Biochemist: The target is excinuclease ABC subunit A from Ideonella: MKSTKHSLIAVALMALSVAAAAKNVPTYVPWDSVVSDLKQEGTLQGIELRFGSASAQGLTIKSSTTLQHKEIPFPEPTRQAPSDEALCQKALKQVLIRAVEQARREGANAVVGVVSQVAQHRLDSPANAQCRSGLSGAVAGVSIQFAVLP

The starting minibinder is: MSLSEEDQQIVEYLKARQAKYKNAMAALAKDPEKGREAYSDQMSDIDEYVPDNPELRETLRAAFEEFWEEVIEEAAQ

A model of the two together, with the target as the first chain:
């Protein structure tokens, strides 16, 4: 049954999502390791990624958005038990895949000003991403801007 | 019926995560409302990620219940 009245409690559910802030421990991974995975998979073709808010300076921005993805801490079929860093890397990879897909849909050739953002937790770093980790896994989130580079 | 080797490794992995985050969960559970929410969220996650394996699911639920009793006892101190 649709929970329309519980949708009006979405602010309270956001407080419940902060209580699921059992993912309130930061985990850091280098952007380069995530980008390397995406390049190996051919995902970035035609799209440039630029990390850190300064990377958007001087560019004409088509639009901006935020994206999030949660990775659950269940072992993969290869029986590798993922570390919090591995979960974070997987979550960041999925977020960036979605960012690249959206860039293509919008006619952009770049995703710029990429910063980590999960609720109030922000990291503006050109070198490192931040996830929020906890018992239930890891959440990656980004604030991003879409541009057409000359 | 015993769990497969893969299923047993999942149990041990998730128990290790419980141990890693026990103090954080106990701190959160000092607020009873947040504790109930965290408990429900974890049980829901277990149900969602083992949909076709009832023996593993019940094993994980039992292990989490034992863990949660320890969390609640620690939070009450």
């Amino acid at each position: 049954m649709k929970s329309t009245k519980h949708s009006l409690i979405a602010v309270a559910l956001m407080a419940l999502s902060v209580a699921a802030a059992a993912k309130n421990v930061p985990t850091y991974v280098p952007w380069d390791s995530v980008v390397s995975d995406l390049k190996q998979e051919g995902t970035l073709q035609g799209i440039e990624l630029r990390f850190g808010s300064a990377s958007a300076q001087g560019l004409t921005i088509k639009s901006s958005t935020t994206l999030q993805h949660k990775e659950i801490p269940f072992p993969e079929p290869t029986r590798q038990a993922p570390s919090d860093e591995a979960l974070c890397q997987k979550a960041l990879k999925q977020v960036l895949i979605r960012a690249v897909e959206q860039a293509r849909r919008e006619g952009a050739n770049a995703v710029v000003g990429v910063v980590s953002q999960v609720a109030q937790h922000r990291l503006d770093s050109p070198a490192n991403a931040q996830c929020r980790s906890g018992l239930s896994g890891a959440v990656a989130g980004v604030s991003i801007q879409f541009a057409v580079l000359p | 019926m015993s769990l497969s080797e893969e299923d047993q490794q999942i149990v041990e992995y998730l128990k290790a995560r419980q141990a890693k985050y026990k103090n954080a969960m106990a701190a959160l559970a000092k607020d009873p409302e947040k504790g109930r929410e965290a408990y429900s969220d974890q049980m829901s996650d277990i149900d969602e990620y083992v949909p076709d394996n009832p023996e593993l699911r019940e094993t994980l639920r039992a292990a989490f219940e034992e863990f949660w009793e320890e969390v609640i006892e620690e939070a009450a101190q």

Structural biologist: All structures and binding outcomes here are computed predictions, not measurements.

Biochemist: In binder helix 1, Gln9 has no steady contact, while Tyr21 hydrogen-bonds to target Asp84 and lies against Gly134 and Leu135. Is Gln9Lys/Tyr21Met expected to increase affinity?

Structural biologist: No, a large decrease is expected, and no reliable complex emerges. Methionine lacks tyrosine's ring and hydroxyl, a plausible cause, though Gln9 also changes.

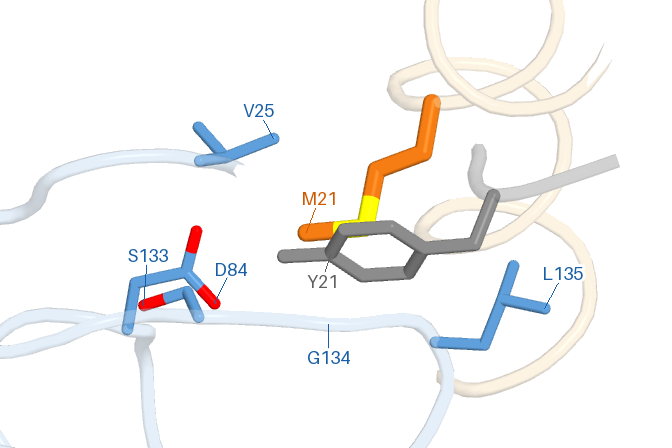
Tyr21Met near target Asp84 and Leu135, with the old side chain gray, the new orange and target residues blue. In every panel, a dashed line is a polar contact in that particular model; the text goes by what most predictions agree on, which may be fewer bonds.

Biochemist: Helix 1's Tyr13 touches target Pro73, Pro75, Ala81 and Pro82, hydrogen-bonding to Pro82's backbone; helix 2's Lys34 has no partner. Does Tyr13Gly/Lys34Glu improve or worsen binding?

Structural biologist: Neither; the prediction looks neutral, so the parent stays. Gly13 only grazes target Ala81, and Glu34 is unpaired. Binder Leu28 now reaches target Lys23, perhaps compensating.

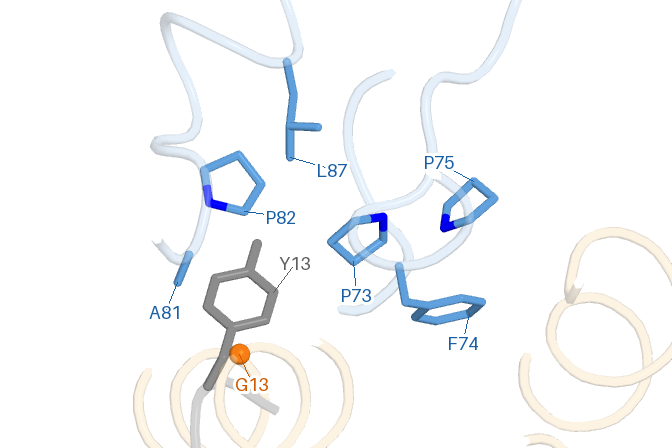
Tyr13Gly beside target Pro73, Pro75, Ala81 and Pro82.

Biochemist: Along helix 1, Ile10 touches target Phe74 and Pro75, Arg17 salt-bridges Asp84, and Leu28 grazes Ala22. Is Ile10Leu/Arg17Asp/Leu28Arg predicted to be the better binder?

Structural biologist: No, predicted far worse, with no dependable placement. Asp17 may repel target Asp84, although the three replacements cannot be separated.

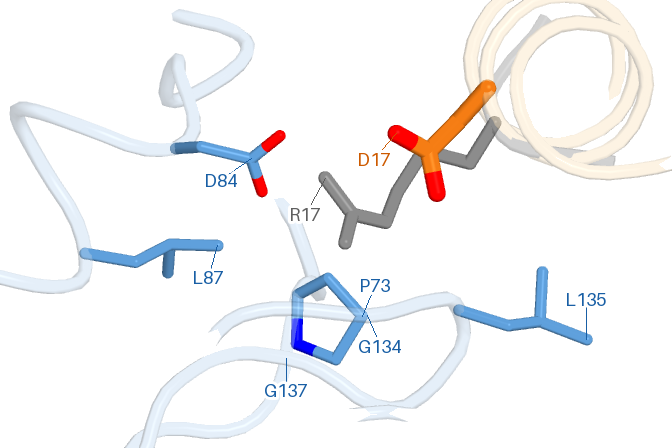
Arg17Asp, overlaid on the parent's pose, near target Pro73 and Asp84.

Biochemist: Would Tyr21Gln/Lys34Val, changing the tyrosine at target Asp84 and the unpaired lysine, be a step backward?

Structural biologist: Yes, predicted binding worsens sharply, and the docking is uncertain. Glutamine can hydrogen-bond, so the ring's shape and reach may matter too.

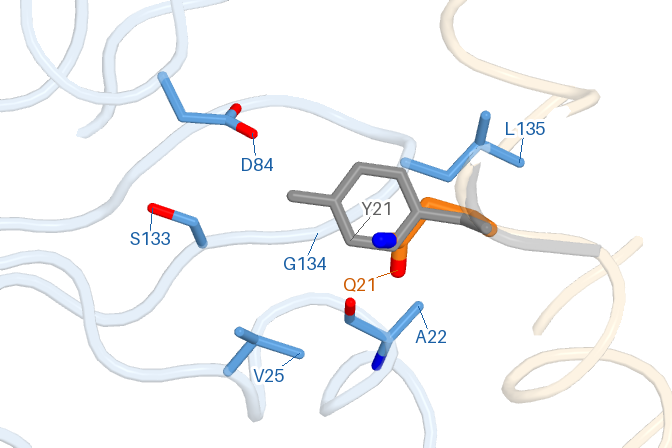
Tyr21Gln, overlaid on the parent's pose, near target Asp84 and Leu135.

Biochemist: In helix 2, Asp41 lacks steady contacts, while Asp45 pairs with target Lys70 and hydrogen-bonds to Ser136. What happens with Asp41Glu/Asp45Gln?

Structural biologist: Predicted binding increases, and this becomes the parent. Glu41 bridges to target Lys23 and Lys70 and hydrogen-bonds to Ser136. Gln45 rests against target Ile72 and Phe74 and bonds to Ser136's backbone. The longer acid seemingly takes over the charge pairing, freeing position 45 to pack.

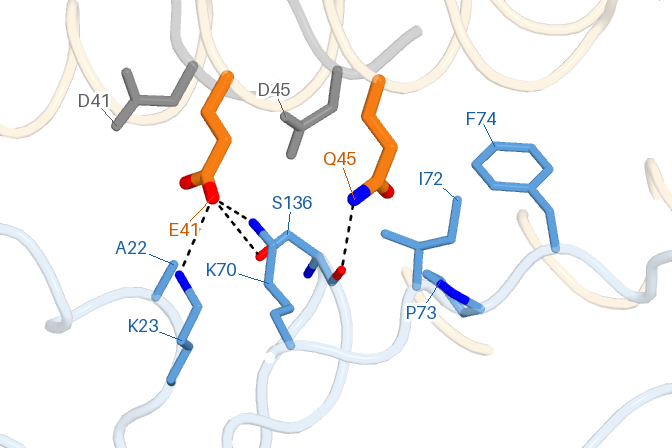
Asp41Glu/Asp45Gln among target Lys23, Lys70, Ile72, Phe74 and Ser136.

Biochemist: Helix 2's Gln42 touches target Leu135, and its Tyr49 covers Ile72, Phe74 and Pro75; helix 3's Leu60 skims Phe74. What's the verdict on Gln42Tyr/Tyr49Leu/Leu60Ile?

Structural biologist: Unfavorable: weaker predicted binding. Tyr42 keeps target Leu135, but Leu49 loses Pro75, and binder Leu14 leaves Pro73 and Phe74. Thinner coverage of this nonpolar loop may be responsible.

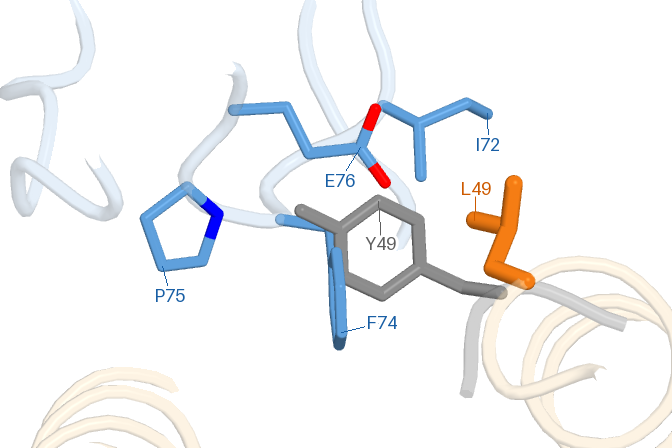
Tyr49Leu beside target Ile72, Phe74 and Pro75.

Biochemist: Glu41 holds target Lys23 and Lys70, and Gln42 meets target Leu135. Is Glu41Asp/Gln42Leu expected to increase affinity?

Structural biologist: No, a large decrease is expected. Leu42 keeps its contact, but Asp41 has none and the binder shifts. Aspartate is probably too short to reach the lysines.

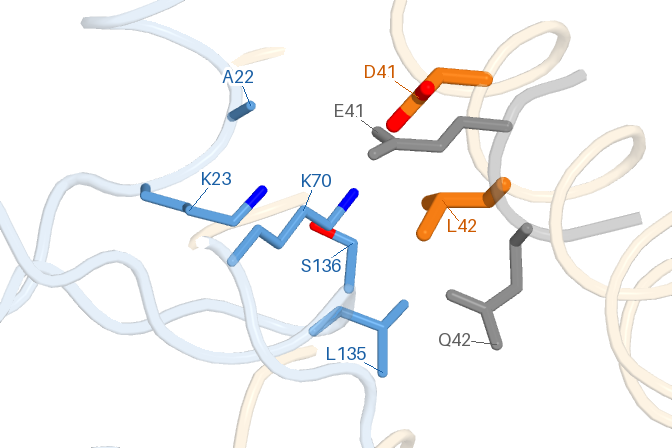
Glu41Asp/Gln42Leu near target Lys23, Lys70 and Leu135.

Biochemist: Tyr13 sits against target Pro73, Ala81 and Pro82; Leu28 brushes target Ala21. Does Tyr13Gly/Leu28Ile improve or worsen binding?

Structural biologist: It greatly worsens predicted binding. Ile28 meets target Ala22, while Gly13 scarcely reaches Ala81. Losing the ring may hurt, but the earlier Gly13 variant was neutral, so any cost seems to depend on context.

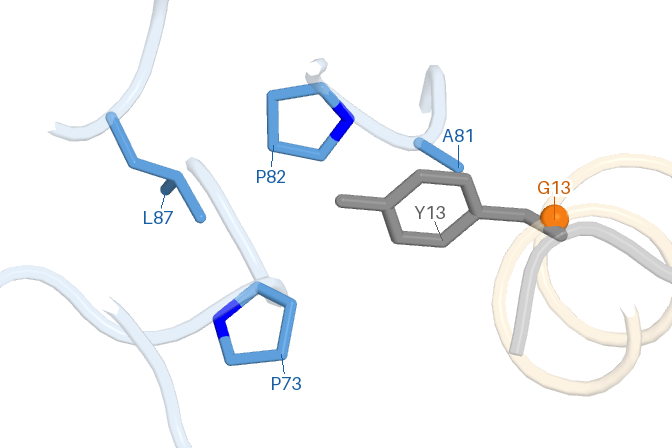
Tyr13Gly near target Pro73, Ala81 and Pro82.

Biochemist: Leu28 still only brushes target Ala21, and Lys34 remains unpaired. Is Leu28Ile/Lys34Asp predicted to be the better binder?

Structural biologist: Yes, predicted better, making it the parent. Ile28 and binder Ala24 nestle against target Lys23, and Asp34 salt-bridges it. Together they likely satisfy both lysine's hydrocarbon stem and its charged tip.

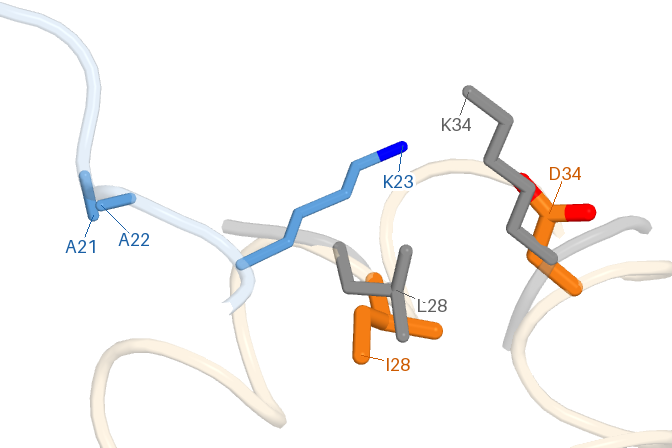
Leu28Ile/Lys34Asp beside target Ala21, Ala22 and Lys23.

Biochemist: Tyr13 bonds to target Pro82's backbone, and its neighbor Leu14 covers target Pro73 and Phe74. Would Tyr13Val/Leu14Val be a step backward?

Structural biologist: Yes, predicted binding worsens. Val13 touches target Pro75 and Ala81, and Val14 keeps Phe74, but both lose Pro73 and the Pro82 bond disappears. The valines appear too short for those contacts.

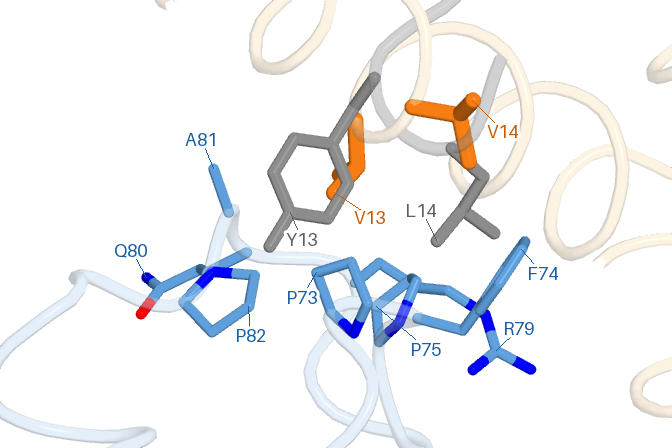
Tyr13Val/Leu14Val near target Pro73, Phe74, Pro75 and Pro82.

Biochemist: Ile10 now lacks steady contacts, while helix 1's Ala24 and helix 2's Asp34 engage target Lys23. What happens with Ile10Val/Ala24Asn/Asp34Glu?

Structural biologist: Predicted binding increases, and all three carry forward. Val10 meets target Pro75, Glu34 keeps the salt bridge, and Asn24 touches target Ala22 and Lys23. Its amide also hydrogen-bonds to Ala22's backbone, which alanine's methyl cannot do and which may contribute.

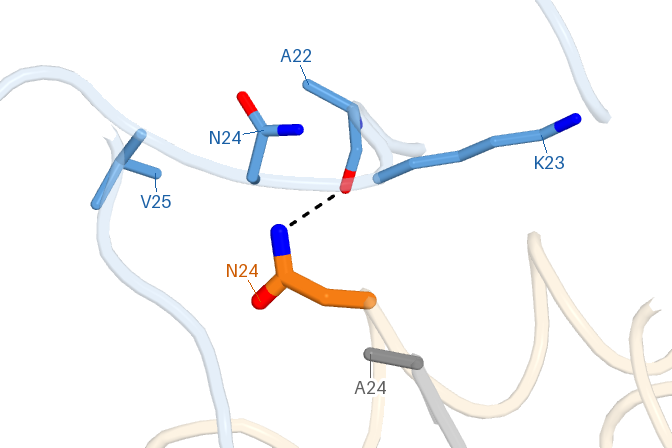
Ala24Asn beside target Ala22 and Lys23.

Biochemist: In helix 1, Glu5 has no partner and Asn23 skims target Ala21; Tyr49 covers target Ile72 and Phe74. What's the verdict on Glu5Phe/Asn23Asp/Tyr49Phe?

Structural biologist: Indifferent: no real predicted change, so the parent stays. Phe5 and Asp23 make no lasting contact. Phe49 lies against target Phe74 and Pro75, suggesting the hydroxyl is dispensable.

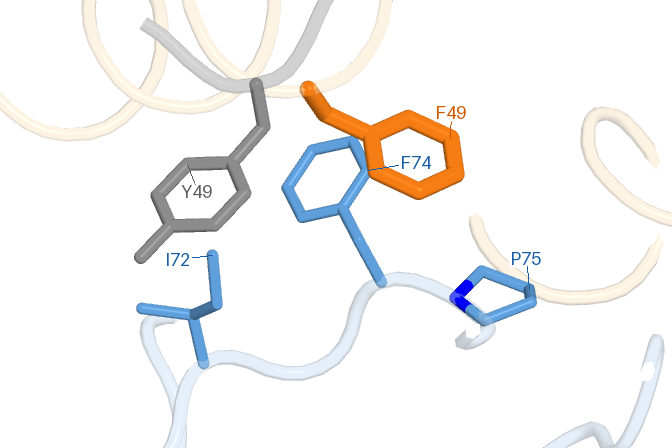
Tyr49Phe beside target Ile72, Phe74 and Pro75.

Biochemist: Helix 1's Glu6 grazes target Pro77, and Glu34 pairs with target Lys23. Is Glu6Asp/Glu34Arg expected to increase affinity?

Structural biologist: No, a decrease is expected. Neither new residue holds a contact, and binder Asn24 and Ile28 lose target Lys23. Reversing the charge probably releases that lysine.

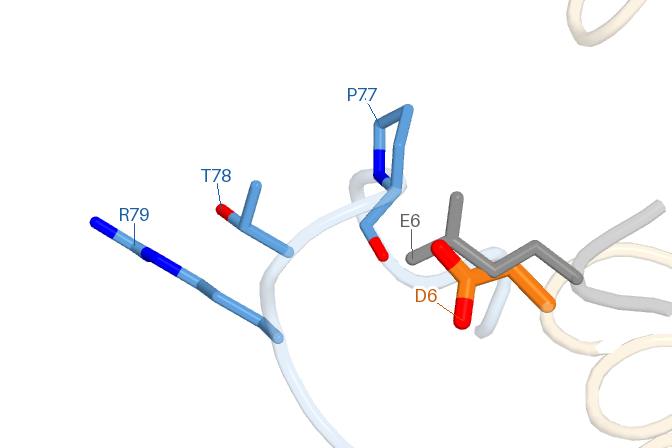
Glu6Asp near target Pro77, Thr78 and Arg79.

Biochemist: Binder Asn24 bonds to target Ala22, and adjacent Met25 touches target Leu135. Does Asn24Ile/Met25Tyr improve or worsen binding?

Structural biologist: It worsens modelled binding severely. Both positions keep their packing, but the hydrogen bond and Glu34's salt bridge vanish. Isoleucine's nonpolar side chain or tyrosine's bulk could be responsible.

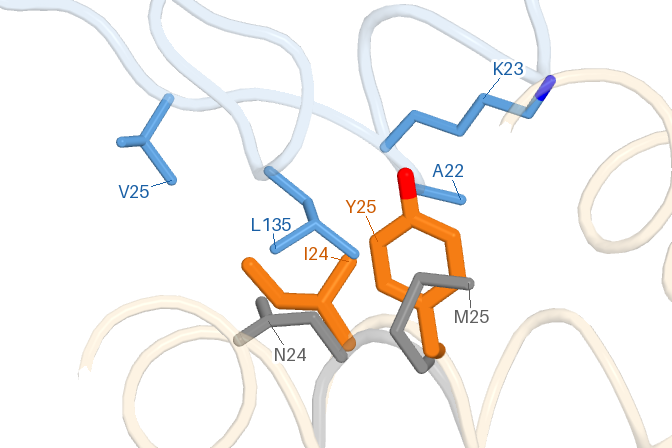
Asn24Ile/Met25Tyr near target Ala22, Lys23 and Leu135, with the parent overlaid on the new pose.

Biochemist: Glu6, Ile28 and Glu41 respectively skim target Pro77, touch Lys23 and pair with Lys70. Is Glu6Tyr/Ile28Asp/Glu41His predicted to be the better binder?

Structural biologist: No, predicted far worse. Tyr6 gains contacts along target Pro75 to Pro77, but Asp28 leaves Lys23, and His41 offers Lys70 only a hydrogen bond. Losses at the lysines likely outweigh the gain.

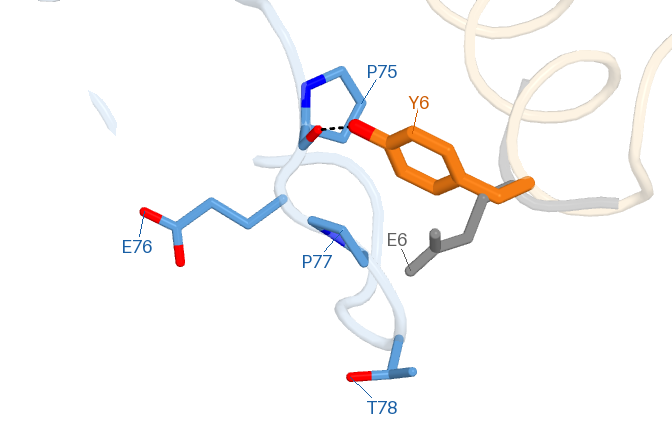
Glu6Tyr near target Pro75, Glu76 and Pro77, with the parent overlaid on the new pose.

Biochemist: Binder Tyr21 and Asn24 hydrogen-bond to target Asp84 and Ala22, respectively. Would Tyr21Ser/Asn24Tyr be a step backward?

Structural biologist: Yes, predicted binding worsens drastically, leaving no trustworthy arrangement. Serine probably cannot fill the ring's space, and Tyr24 may add crowding.

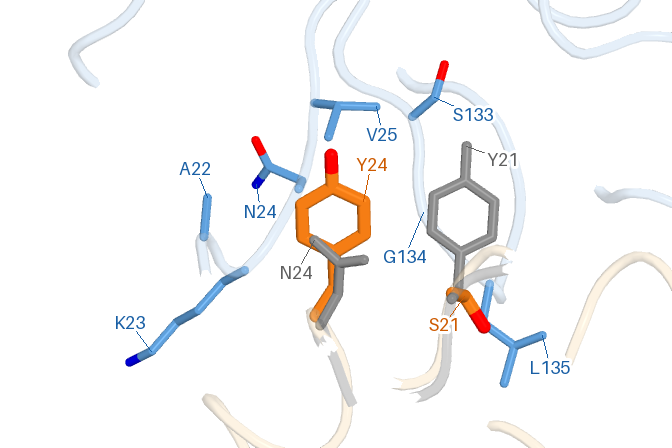
Tyr21Ser/Asn24Tyr, overlaid on the parent's pose, near target Ala22, Lys23 and Leu135.

Biochemist: Glu5 is unpaired; Gln45 touches target Ile72, Phe74 and Ser136's backbone. What happens with Glu5Arg/Gln45Glu?

Structural biologist: Predicted binding decreases. Arg5 finds no partner. Glu45 salt-bridges target Lys70 and still bonds to Ser136, but loses Phe74 and the backbone bond. With Glu41 already serving that lysine, another acid may add little.

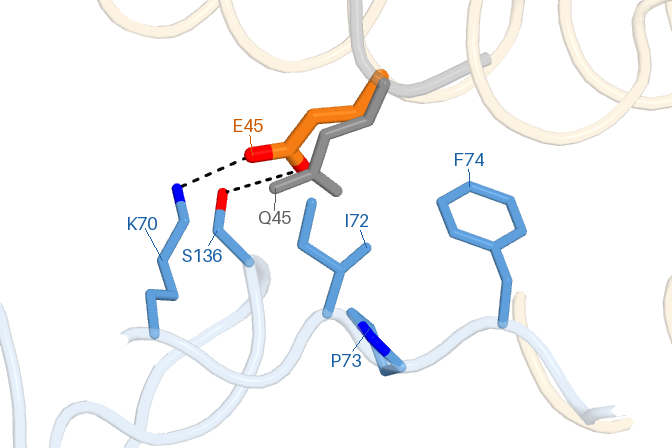
Gln45Glu among target Lys70, Ile72, Phe74 and Ser136.

Biochemist: Gln42 leans on target Leu135, and Gln45 bonds to target Ser136. What's the verdict on Gln42Leu/Gln45Pro?

Structural biologist: Unfavorable: much weaker predicted binding. Leu42 keeps its contact, while Pro45 retains only target Phe74 and may distort helix 2. Both Leu42 variants fare badly, so leucine could share the blame.

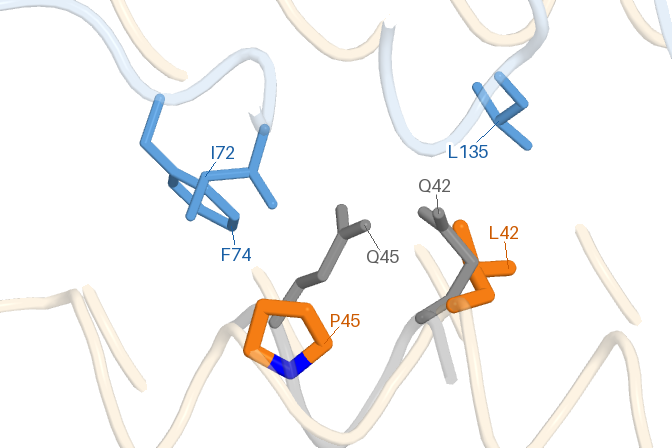
Gln42Leu/Gln45Pro near target Ile72, Phe74 and Leu135, with the parent overlaid on the new pose.

Biochemist: Which design comes out best?

Structural biologist: Ile10Val/Ala24Asn/Leu28Ile/Lys34Glu/Asp41Glu/Asp45Gln, predicted to bind far better than the start: MSLSEEDQQVVEYLKARQAKYKNNMAAIAKDPEEGREAYSEQMSQIDEYVPDNPELRETLRAAFEEFWEEVIEEAAQ

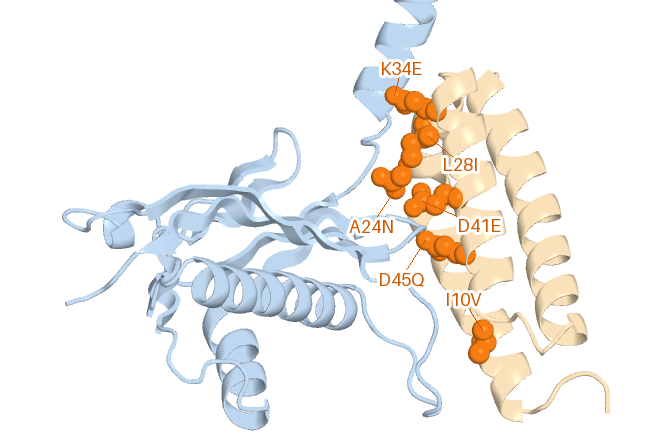
The final complex, with the target pale blue, the binder pale orange and side chains differing from the start as orange spheres.

Biochemist: What does this target want from a binder?

Structural biologist: The predictions favor keeping Arg17 and Tyr21 against target Asp84 and the Gly134 region, and generally large side chains at 13, 14 and 49 over the target's Ile72 to Pro82 loop. They favor an acid at 34 and isoleucine at 28 around target Lys23, glutamate at 41 for Lys70, and amides at 24 and 45 for the backbones of target Ala22 and Ser136.

Since replacements come in groups, individual roles remain inferences. Still, the predictions argue against replacing Tyr21, reversing the charge of Arg17 or Glu34, shortening Glu41, or putting an acid or proline at 45.